The site on this LprI family lysozyme inhibitor from Xanthomonadaceae posed a problem of mixed chemistry. Its helices presented small and apolar side chains among acidic and basic ones, so an antibody Fv had to cover hydrophobic surface while accommodating charges of both signs.

Target sequence: MEANNRDAAVLRPDYQACIAASGGVTPVMQDCIEAEAEFQAGRLASVYAKLLALLSAGNRAALESEQSAWMREKDAACAWNADEEGQGQRLEGNECALQMTASRADTLEKRLQSP

Starting Fv: VH: EVQLQQSGPELEKPGASVKISCMASGYTFDDYVMNWVKQSNGKSLEWIGNIYTRSGGTRYNQKFKDKATLTVDKSSSTAYMQLKSLTSEDSAVYYCARAPDYSPFASGFDYWGQGTSVTVSS VL: DIVMTQSPATLSVTPGDRVSLSCRASQSVFDLLHWYQQKSHESPRLLIKYTTASGIPSRFSGSGSGSDFTLSINSVEPEDVGVYYCQNPLITSSTFGSGTKLEIK

This is the structural model for those sequences.
Amino acid sequence: MEANNRDAAVLRPDYQACIAASGGVTPVMQDCIEAEAEFQAGRLASVYAKLLALLSAGNRAALESEQSAWMREKDAACAWNADEEGQGQRLEGNECALQMTASRADTLEKRLQSP
Amino acid sequence: EVQLQQSGPELEKPGASVKISCMASGYTFDDYVMNWVKQSNGKSLEWIGNIYTRSGGTRYNQKFKDKATLTVDKSSSTAYMQLKSLTSEDSAVYYCARAPDYSPFASGFDYWGQGTSVTVSS
Amino acid sequence: DIVMTQSPATLSVTPGDRVSLSCRASQSVFDLLHWYQQKSHESPRLLIKYTTASGIPSRFSGSGSGSDFTLSINSVEPEDVGVYYCQNPLITSSTFGSGTKLEIK
């Protein structure tokens, strides 16, 4: 079974409604992204903690290493240059981070369902 | 040994600014988010905000968004918090505290600085 | 916004007692809650993350999920005197409870 990265991660309907109501105004869109990012980060943290609780010591260390590598991958993929770039690039970087966080949560949830 | 060493006590007048430092040692600075916490009257703990040391990205508690500015100097493994326009309500002990950046919510704040007392005289 | 409510505000005990400290969130915070201990004149110390203690005495344990959480001490010792704080893991909300002071009578 391939990872579902090409399938959009499940984001809440409230997020999509927030974006739609924003009228494309960048600061409003940033608020929408921040609210959903908080939810998806909490979801990721919850499933990660559940996985750690089920795993042996060696497999816990492996998962911790995976998570560290994932964070570095997210930072690199979602980077934006504050020196040269404006709110649009910041928006894109934040949306990138949101999508990667939600996708990671989906992946770990599937692992939790198949221990 | 993980250590977060904060700068010393500050005594300031209303309207002044103060910049508190938190120097990290004993771990890879870039792997952790630095959090800042205010403790008033030796009891209340309030999260001020955090800074991702790798990217410089910040998040703030809305209560402190216009009060605090968080920065890092990666070359010295030091985080800073500047508090501006001080009032007596800013008198408190301020802590830096780290969390892993791969799971900042799940891991909690595992190491704390010793605290920096800020006293704003009236 | 999430409000963390701790009870009781003060808990006076005798060494050897089994005690429980309550932390309630105003809405679900997933299964994630942290507990900190702060002794007099010290910075807070992470006591329990998730439901698993690490590097702390085995007499401490955490339980609960969703919005209701408990820190248990199965046999209180004099060095346990201090204030105990729960923390909501969602950083952009109010993150700490008001604390429960544990003291020896």

All structures and binding outcomes came from prediction, and none from measurement. H: and L: mark the binder's heavy and light chains, target residues carry no prefix, and numbering is sequential along each chain.

Initially, CDR-H3 lay against A41, A45, Y48, Q67, S68 and M71, the light chain touched residues from E38 to K50, and the heavy chain formed salt bridges with E34, R72 and D75. Each candidate was built from the best design so far, the incumbent.

Against the incumbent, Y to W at position L:50 was predicted to tie on binding, and it was not kept. The CDR-L2 tyrosine rested on A49. The larger indole also reached Y48, but the added contact brought no evident benefit.

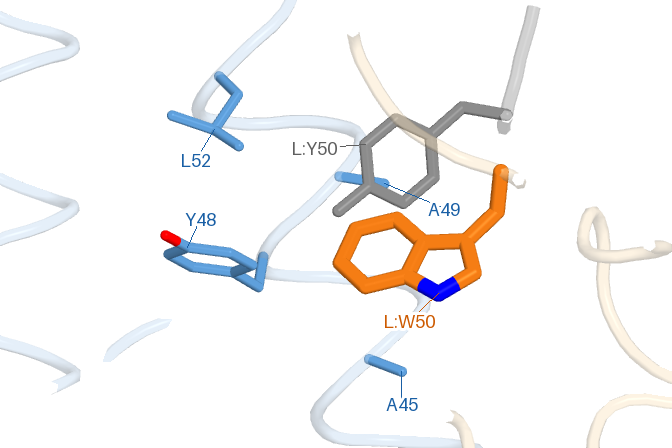
Y to W at position L:50, with the old side chain gray, the new one orange, and target residues A45, Y48, A49 and L52 blue. Each close-up shows one of several predicted models, with close polar atoms joined by dashes; the text follows the consensus of the predictions, so the two can differ.

Predicted affinity after L to F at position L:32 stood below the incumbent's. This CDR-L1 leucine sat against A45 and S46. The candidate could not be placed reliably, so a poor fit of the rigid ring remained a conjecture.

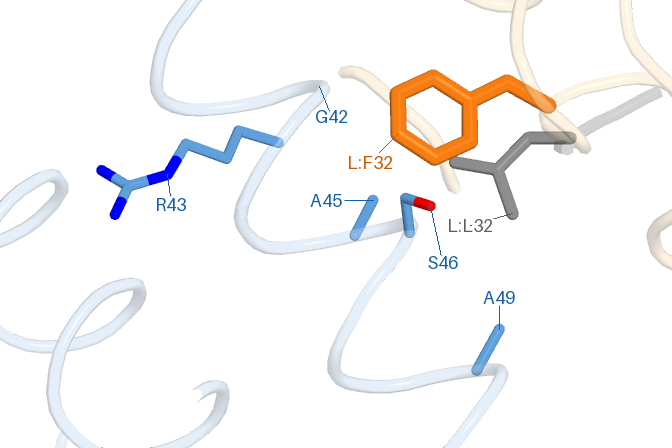
L to F at position L:32, laid onto the earlier pose near G42, A45 and S46.

S to F at position H:103 was a computed improvement and became the incumbent. Serine had touched only Y48, whereas phenylalanine reached from CDR-H3 to L44, A45, Y48 and Q67. Burying a ring on this largely apolar patch probably outweighed the contacts lost between H:Y102 and Y48 and between H:A106 and A45.

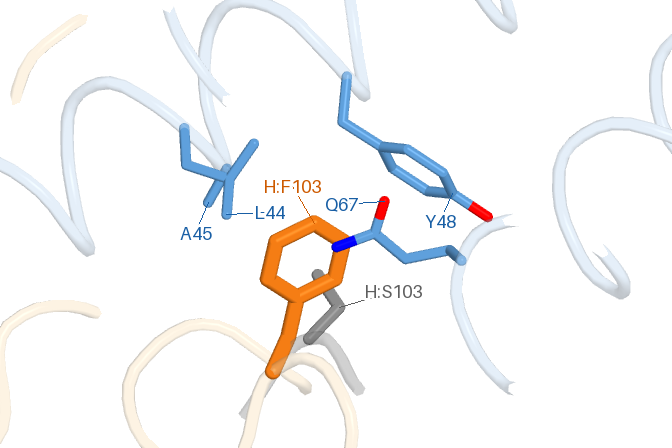
S to F at position H:103, with L44, A45, Y48 and Q67.

Carrying R to I at position H:59 and F to Y at position L:30, the binder was expected to attach less firmly. The arginine had paired with E34, and the phenylalanine had covered F39, G42, R43 and S46. Isoleucine cannot form a salt bridge, and a hydroxyl can be costly to bury, but no dependable pose emerged and neither replacement could be singled out.

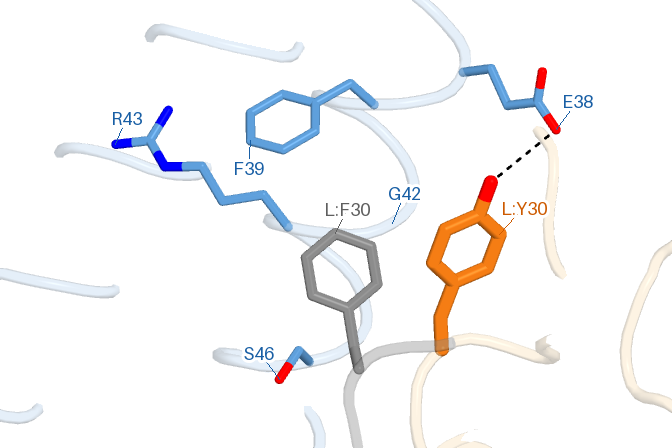
F to Y at position L:30, with E38, F39, G42, R43 and S46.

The modelled binding outcome for F to G at position L:30 was a large loss. Glycine removed the ring that lay across F39, G42, R43 and S46, and the binder's placement became uncertain. A helical glycine such as G42 leaves room for a flat ring to approach closely, which may explain the value of phenylalanine here.

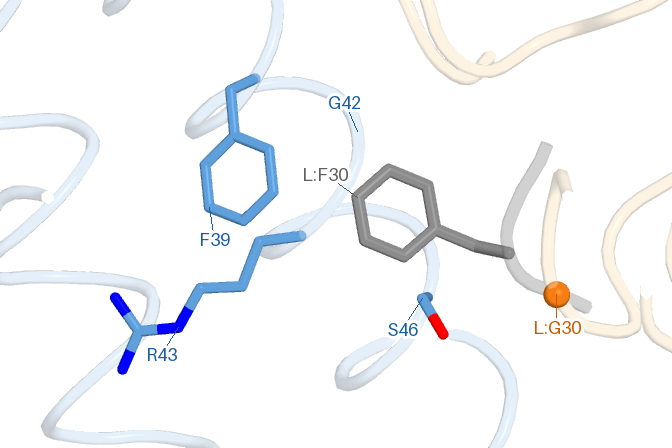
F to G at position L:30, laid onto the earlier pose beside F39, G42, R43 and S46.

L to M at position L:32 was expected to come out far behind the incumbent if tested. No reliable structure showed what became of the contacts with A45 and S46. Since phenylalanine had also fared worse, leucine's compact, branched shape seemed to matter beyond its hydrophobicity.

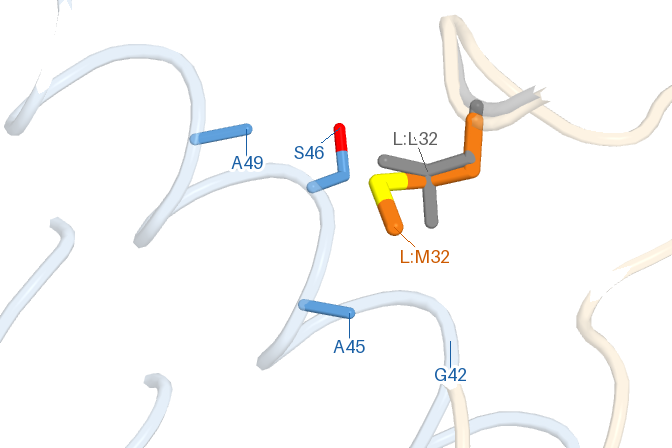
L to M at position L:32, laid onto the earlier pose near A45, S46 and A49.

Y to H at position H:52 with A to I at position L:53 was predicted to win on binding, and both were carried forward. In CDR-H2, a marginal contact with M71 gave way to an equally faint one with D75. In CDR-L2, isoleucine reached L52 and A53, where alanine had made no lasting contact. Elsewhere, H:Y102 gained a backbone hydrogen bond to Q67, H:P104 met A41 and H:F105 met E38, while H:Y102 left M71 and L:L90 left E38. Wider apolar coverage was a plausible cause, although neither replacement was examined alone.

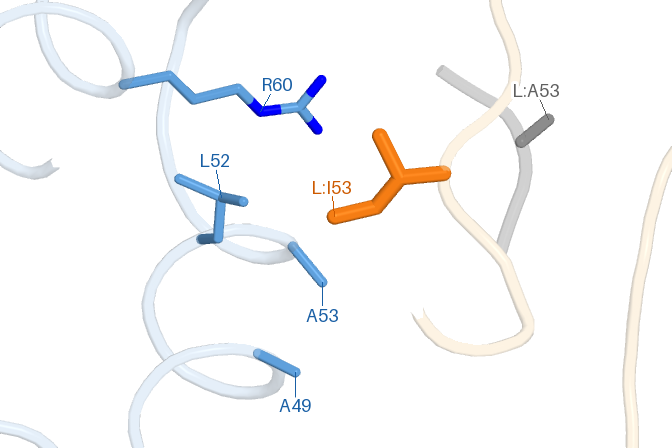
A to I at position L:53 near L52, A53 and R60, with the old binder laid onto the new pose.

Computed affinity after D to Y at position H:31 and Y to L at position L:50 fell below the incumbent's. The CDR-H1 aspartate had formed a salt bridge with R72, which tyrosine merely grazed. L:Y50 by then covered Y48, A49 and L52, of which leucine kept only A49. The hydrogen bond to Q67 also disappeared. Either replacement could have been responsible.

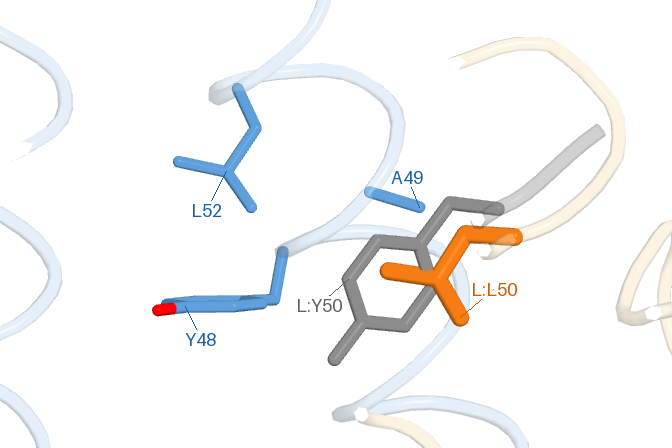
Y to L at position L:50, with Y48, A49 and L52.

D to L at position H:31 was a predicted regression. Leucine lay against R72 but could not pair with its charge, and both H:Y102's hydrogen bond and H:F103's contact with Q67 were lost. Apolar contact appeared to be a poor substitute for this salt bridge.

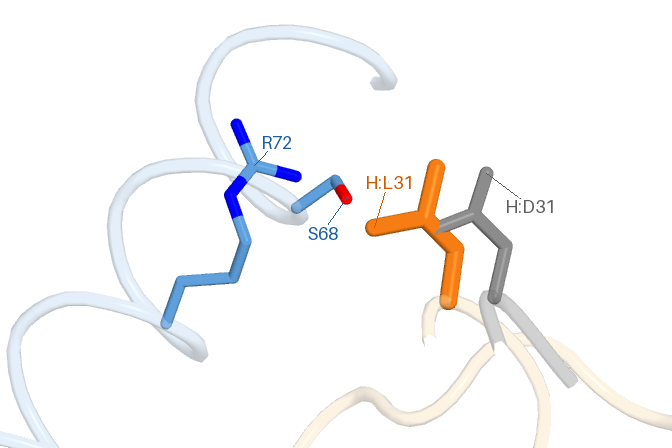
D to L at position H:31, with S68 and R72.

With R to V at position H:54 and D to I at position H:101, the binder was expected to hold less firmly. The arginine had paired with D75 while lying against the like-charged R72, and valine engaged neither. The aspartate had rested on M71 near the like-charged D75, whereas isoleucine only brushed S68 and M71. Any relief of repulsion apparently failed to repay the lost salt bridge and CDR-H3 contacts.

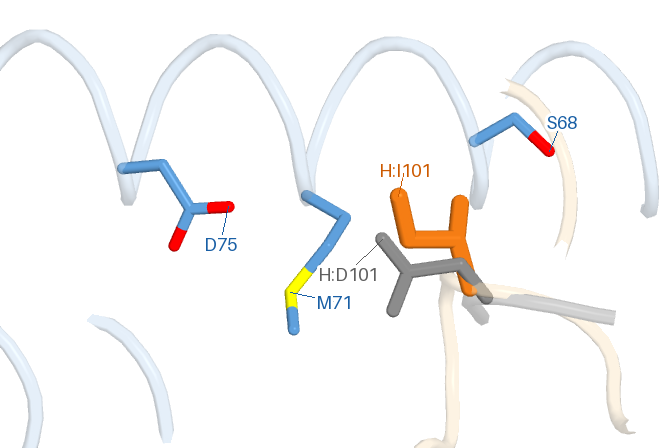
D to I at position H:101, with S68, M71 and D75.

For D to G at position H:101 with F to S at position H:103, the computed outcome was a large loss. Glycine scarcely reached M71, serine exchanged the ring's whole patch for a glancing contact with A41, and the binder moved on the target. This agreed with the earlier benefit of H:F103, although the glycine may have contributed.

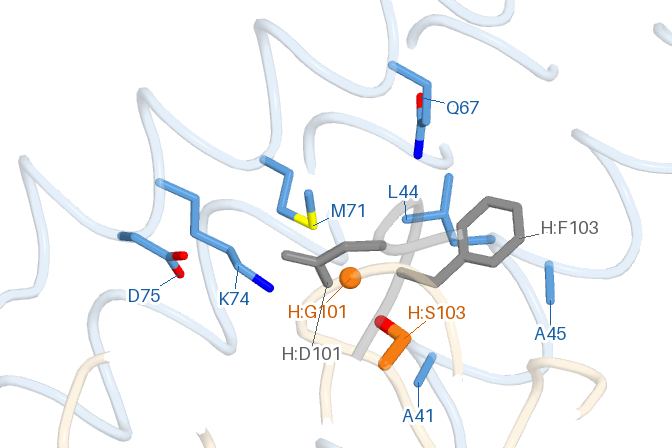
F to S at position H:103 and D to G at position H:101, with A41, L44, A45, Q67 and M71.

D to L at position H:101 with F to H at position H:105 was predicted to finish far behind the incumbent. The old side chains had contacted M71 and the E38–A41 surface, respectively, and neither new one stayed on the target. H:Y102 and L:F30 also lost their backbone hydrogen bonds. The smaller, more polar histidine may have suited A41 poorly, but its effect was not isolated.

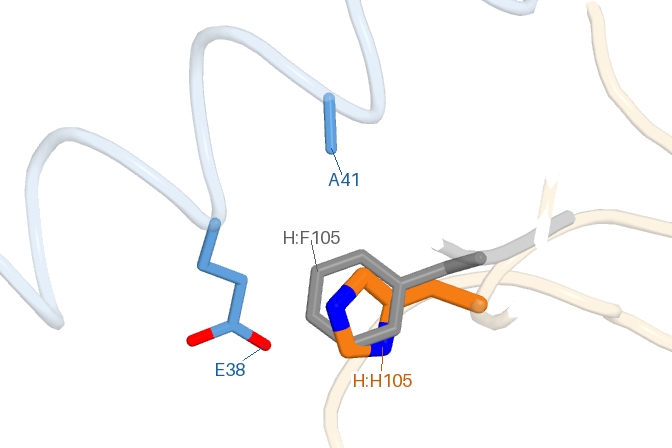
F to H at position H:105, with E38 and A41.

Against the incumbent, F to T at position L:30 with Y to W at position L:50 lost heavily on predicted binding. The old rings had spanned the surface from F39 to L52; in the altered pose, neither new residue made a stable contact. Because tryptophan had been tolerated in the starting design, suspicion fell mainly on removal of the L:30 ring.

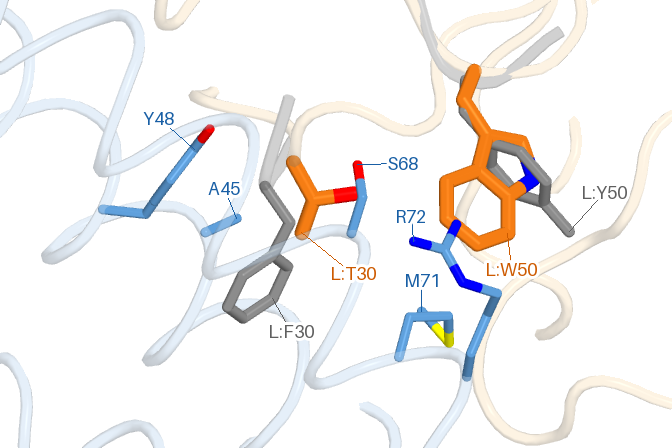
F to T at position L:30 and Y to W at position L:50, with A45, Y48, S68, M71 and R72, and the old binder laid onto the new pose.

Modelled affinity after D to N at position H:101 and L to F at position L:32 stood far below the incumbent's. Asparagine only skimmed M71, while phenylalanine kept A45 and S46 and added G42. These local contacts hardly explained so large a drop. It may have reflected changes in CDR-H3, where H:Y102 regained M71 but lost S68 and its hydrogen bond, and H:F103 left Q67.

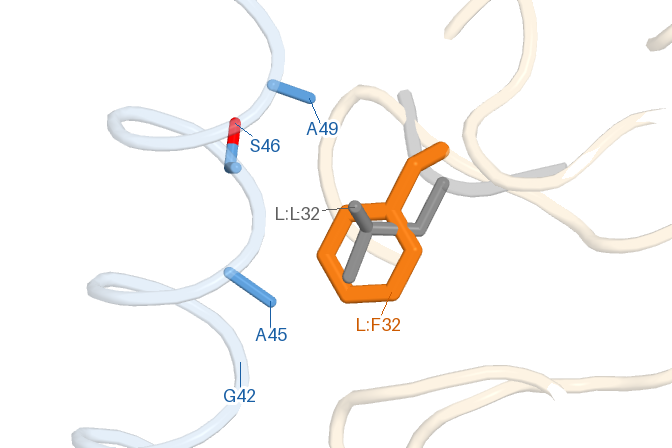
L to F at position L:32, with G42, A45, S46 and A49.

Y to W at position H:102 was a computed step back. Tyrosine had contacted Y48, E64, Q67 and S68. Tryptophan traded E64 for M71 and lacked the backbone hydrogen bond to Q67, while H:F105 came away from E38 and A41. The bulkier ring may have unseated part of the loop.

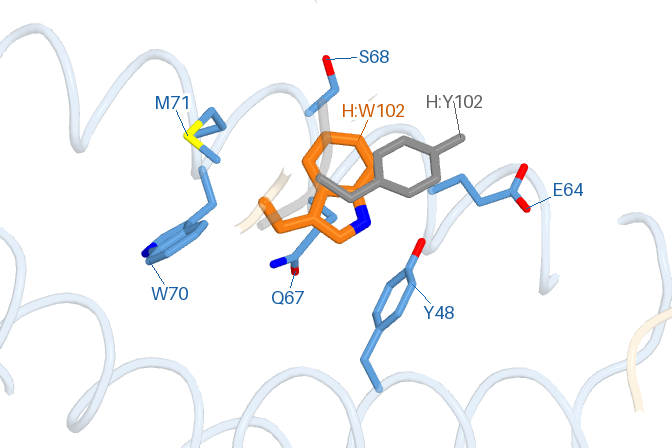
Y to W at position H:102, with Y48, E64, Q67, S68 and M71.

Carrying P to G at position H:104 and I to Y at position L:91, the binder was predicted to attach more firmly, and it became the incumbent. Proline had rested on A41, whereas glycine made only fleeting contact with M71. In CDR-L3, tyrosine settled against E38, where isoleucine had had no regular partner on the target. The new contact, a more flexible CDR-H3, or both could have supplied the gain.

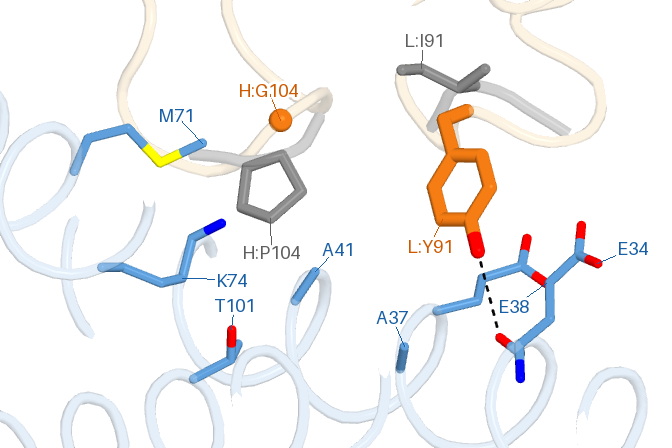
P to G at position H:104 and I to Y at position L:91, with E34, A37, E38, A41 and M71.

The predicted outcome for Y to V at position L:50 was a large loss. Valine retained A49 but fell short of Y48 and L52. The binder shifted, and H:Y102 lost E64, S68 and its hydrogen bond to Q67, suggesting that the aromatic ring at L:50 helped to position both chains.

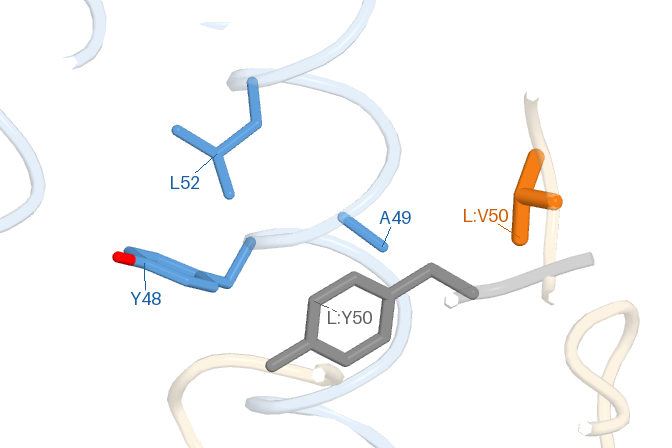
Y to V at position L:50, with Y48, A49 and L52.

The best design overall combined H:H52, H:F103, H:G104, L:I53 and L:Y91. Its predicted binding was far better than that of the starting Fv, although the interface was modelled with only moderate confidence.

Final Fv: VH: EVQLQQSGPELEKPGASVKISCMASGYTFDDYVMNWVKQSNGKSLEWIGNIHTRSGGTRYNQKFKDKATLTVDKSSSTAYMQLKSLTSEDSAVYYCARAPDYFGFASGFDYWGQGTSVTVSS VL: DIVMTQSPATLSVTPGDRVSLSCRASQSVFDLLHWYQQKSHESPRLLIKYTTISGIPSRFSGSGSGSDFTLSINSVEPEDVGVYYCQNPLYTSSTFGSGTKLEIK

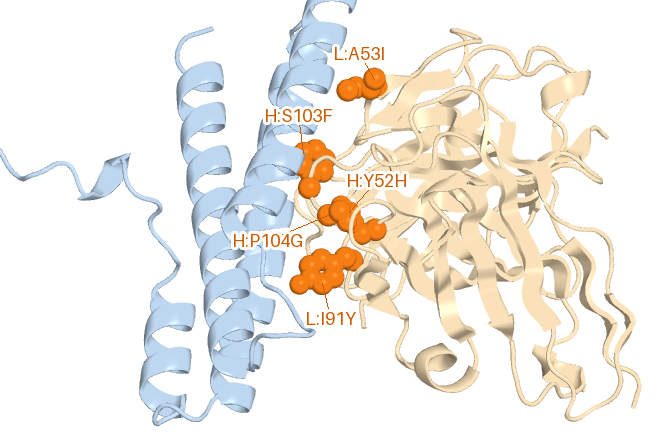
The final complex, with the target pale blue, the binder pale orange, and side chains that differ from the start as orange spheres.

The predictions favored aromatic side chains spread along the target's helices: L:F30 over G42 and its neighbors, H:F103 among L44, A45, Y48 and Q67, and L:Y50 across Y48, A49 and L52. Added bulk was no general remedy, since tyrosine did better than tryptophan at H:102, and leucine better than phenylalanine or methionine at L:32. Support for H:F105 near A41, L:I53 against L52 and A53, L:Y91 against E38, and H:G104 came only from paired replacements.

At the charged edge, the models favored complementary polar partners. H:D30 and H:D31 paired with R72, while D75 formed a salt bridge with H:R54 and a hydrogen bond with H:H52, although only H:D31 was probed alone. Every candidate that replaced H:D101 fared worse despite its closeness to D75, but each carried a second replacement. The changes to avoid, on these predictions, were shrinking the central aromatic residues, trading salt bridges for apolar side chains, and disturbing the CDR-H3 backbone near Q67.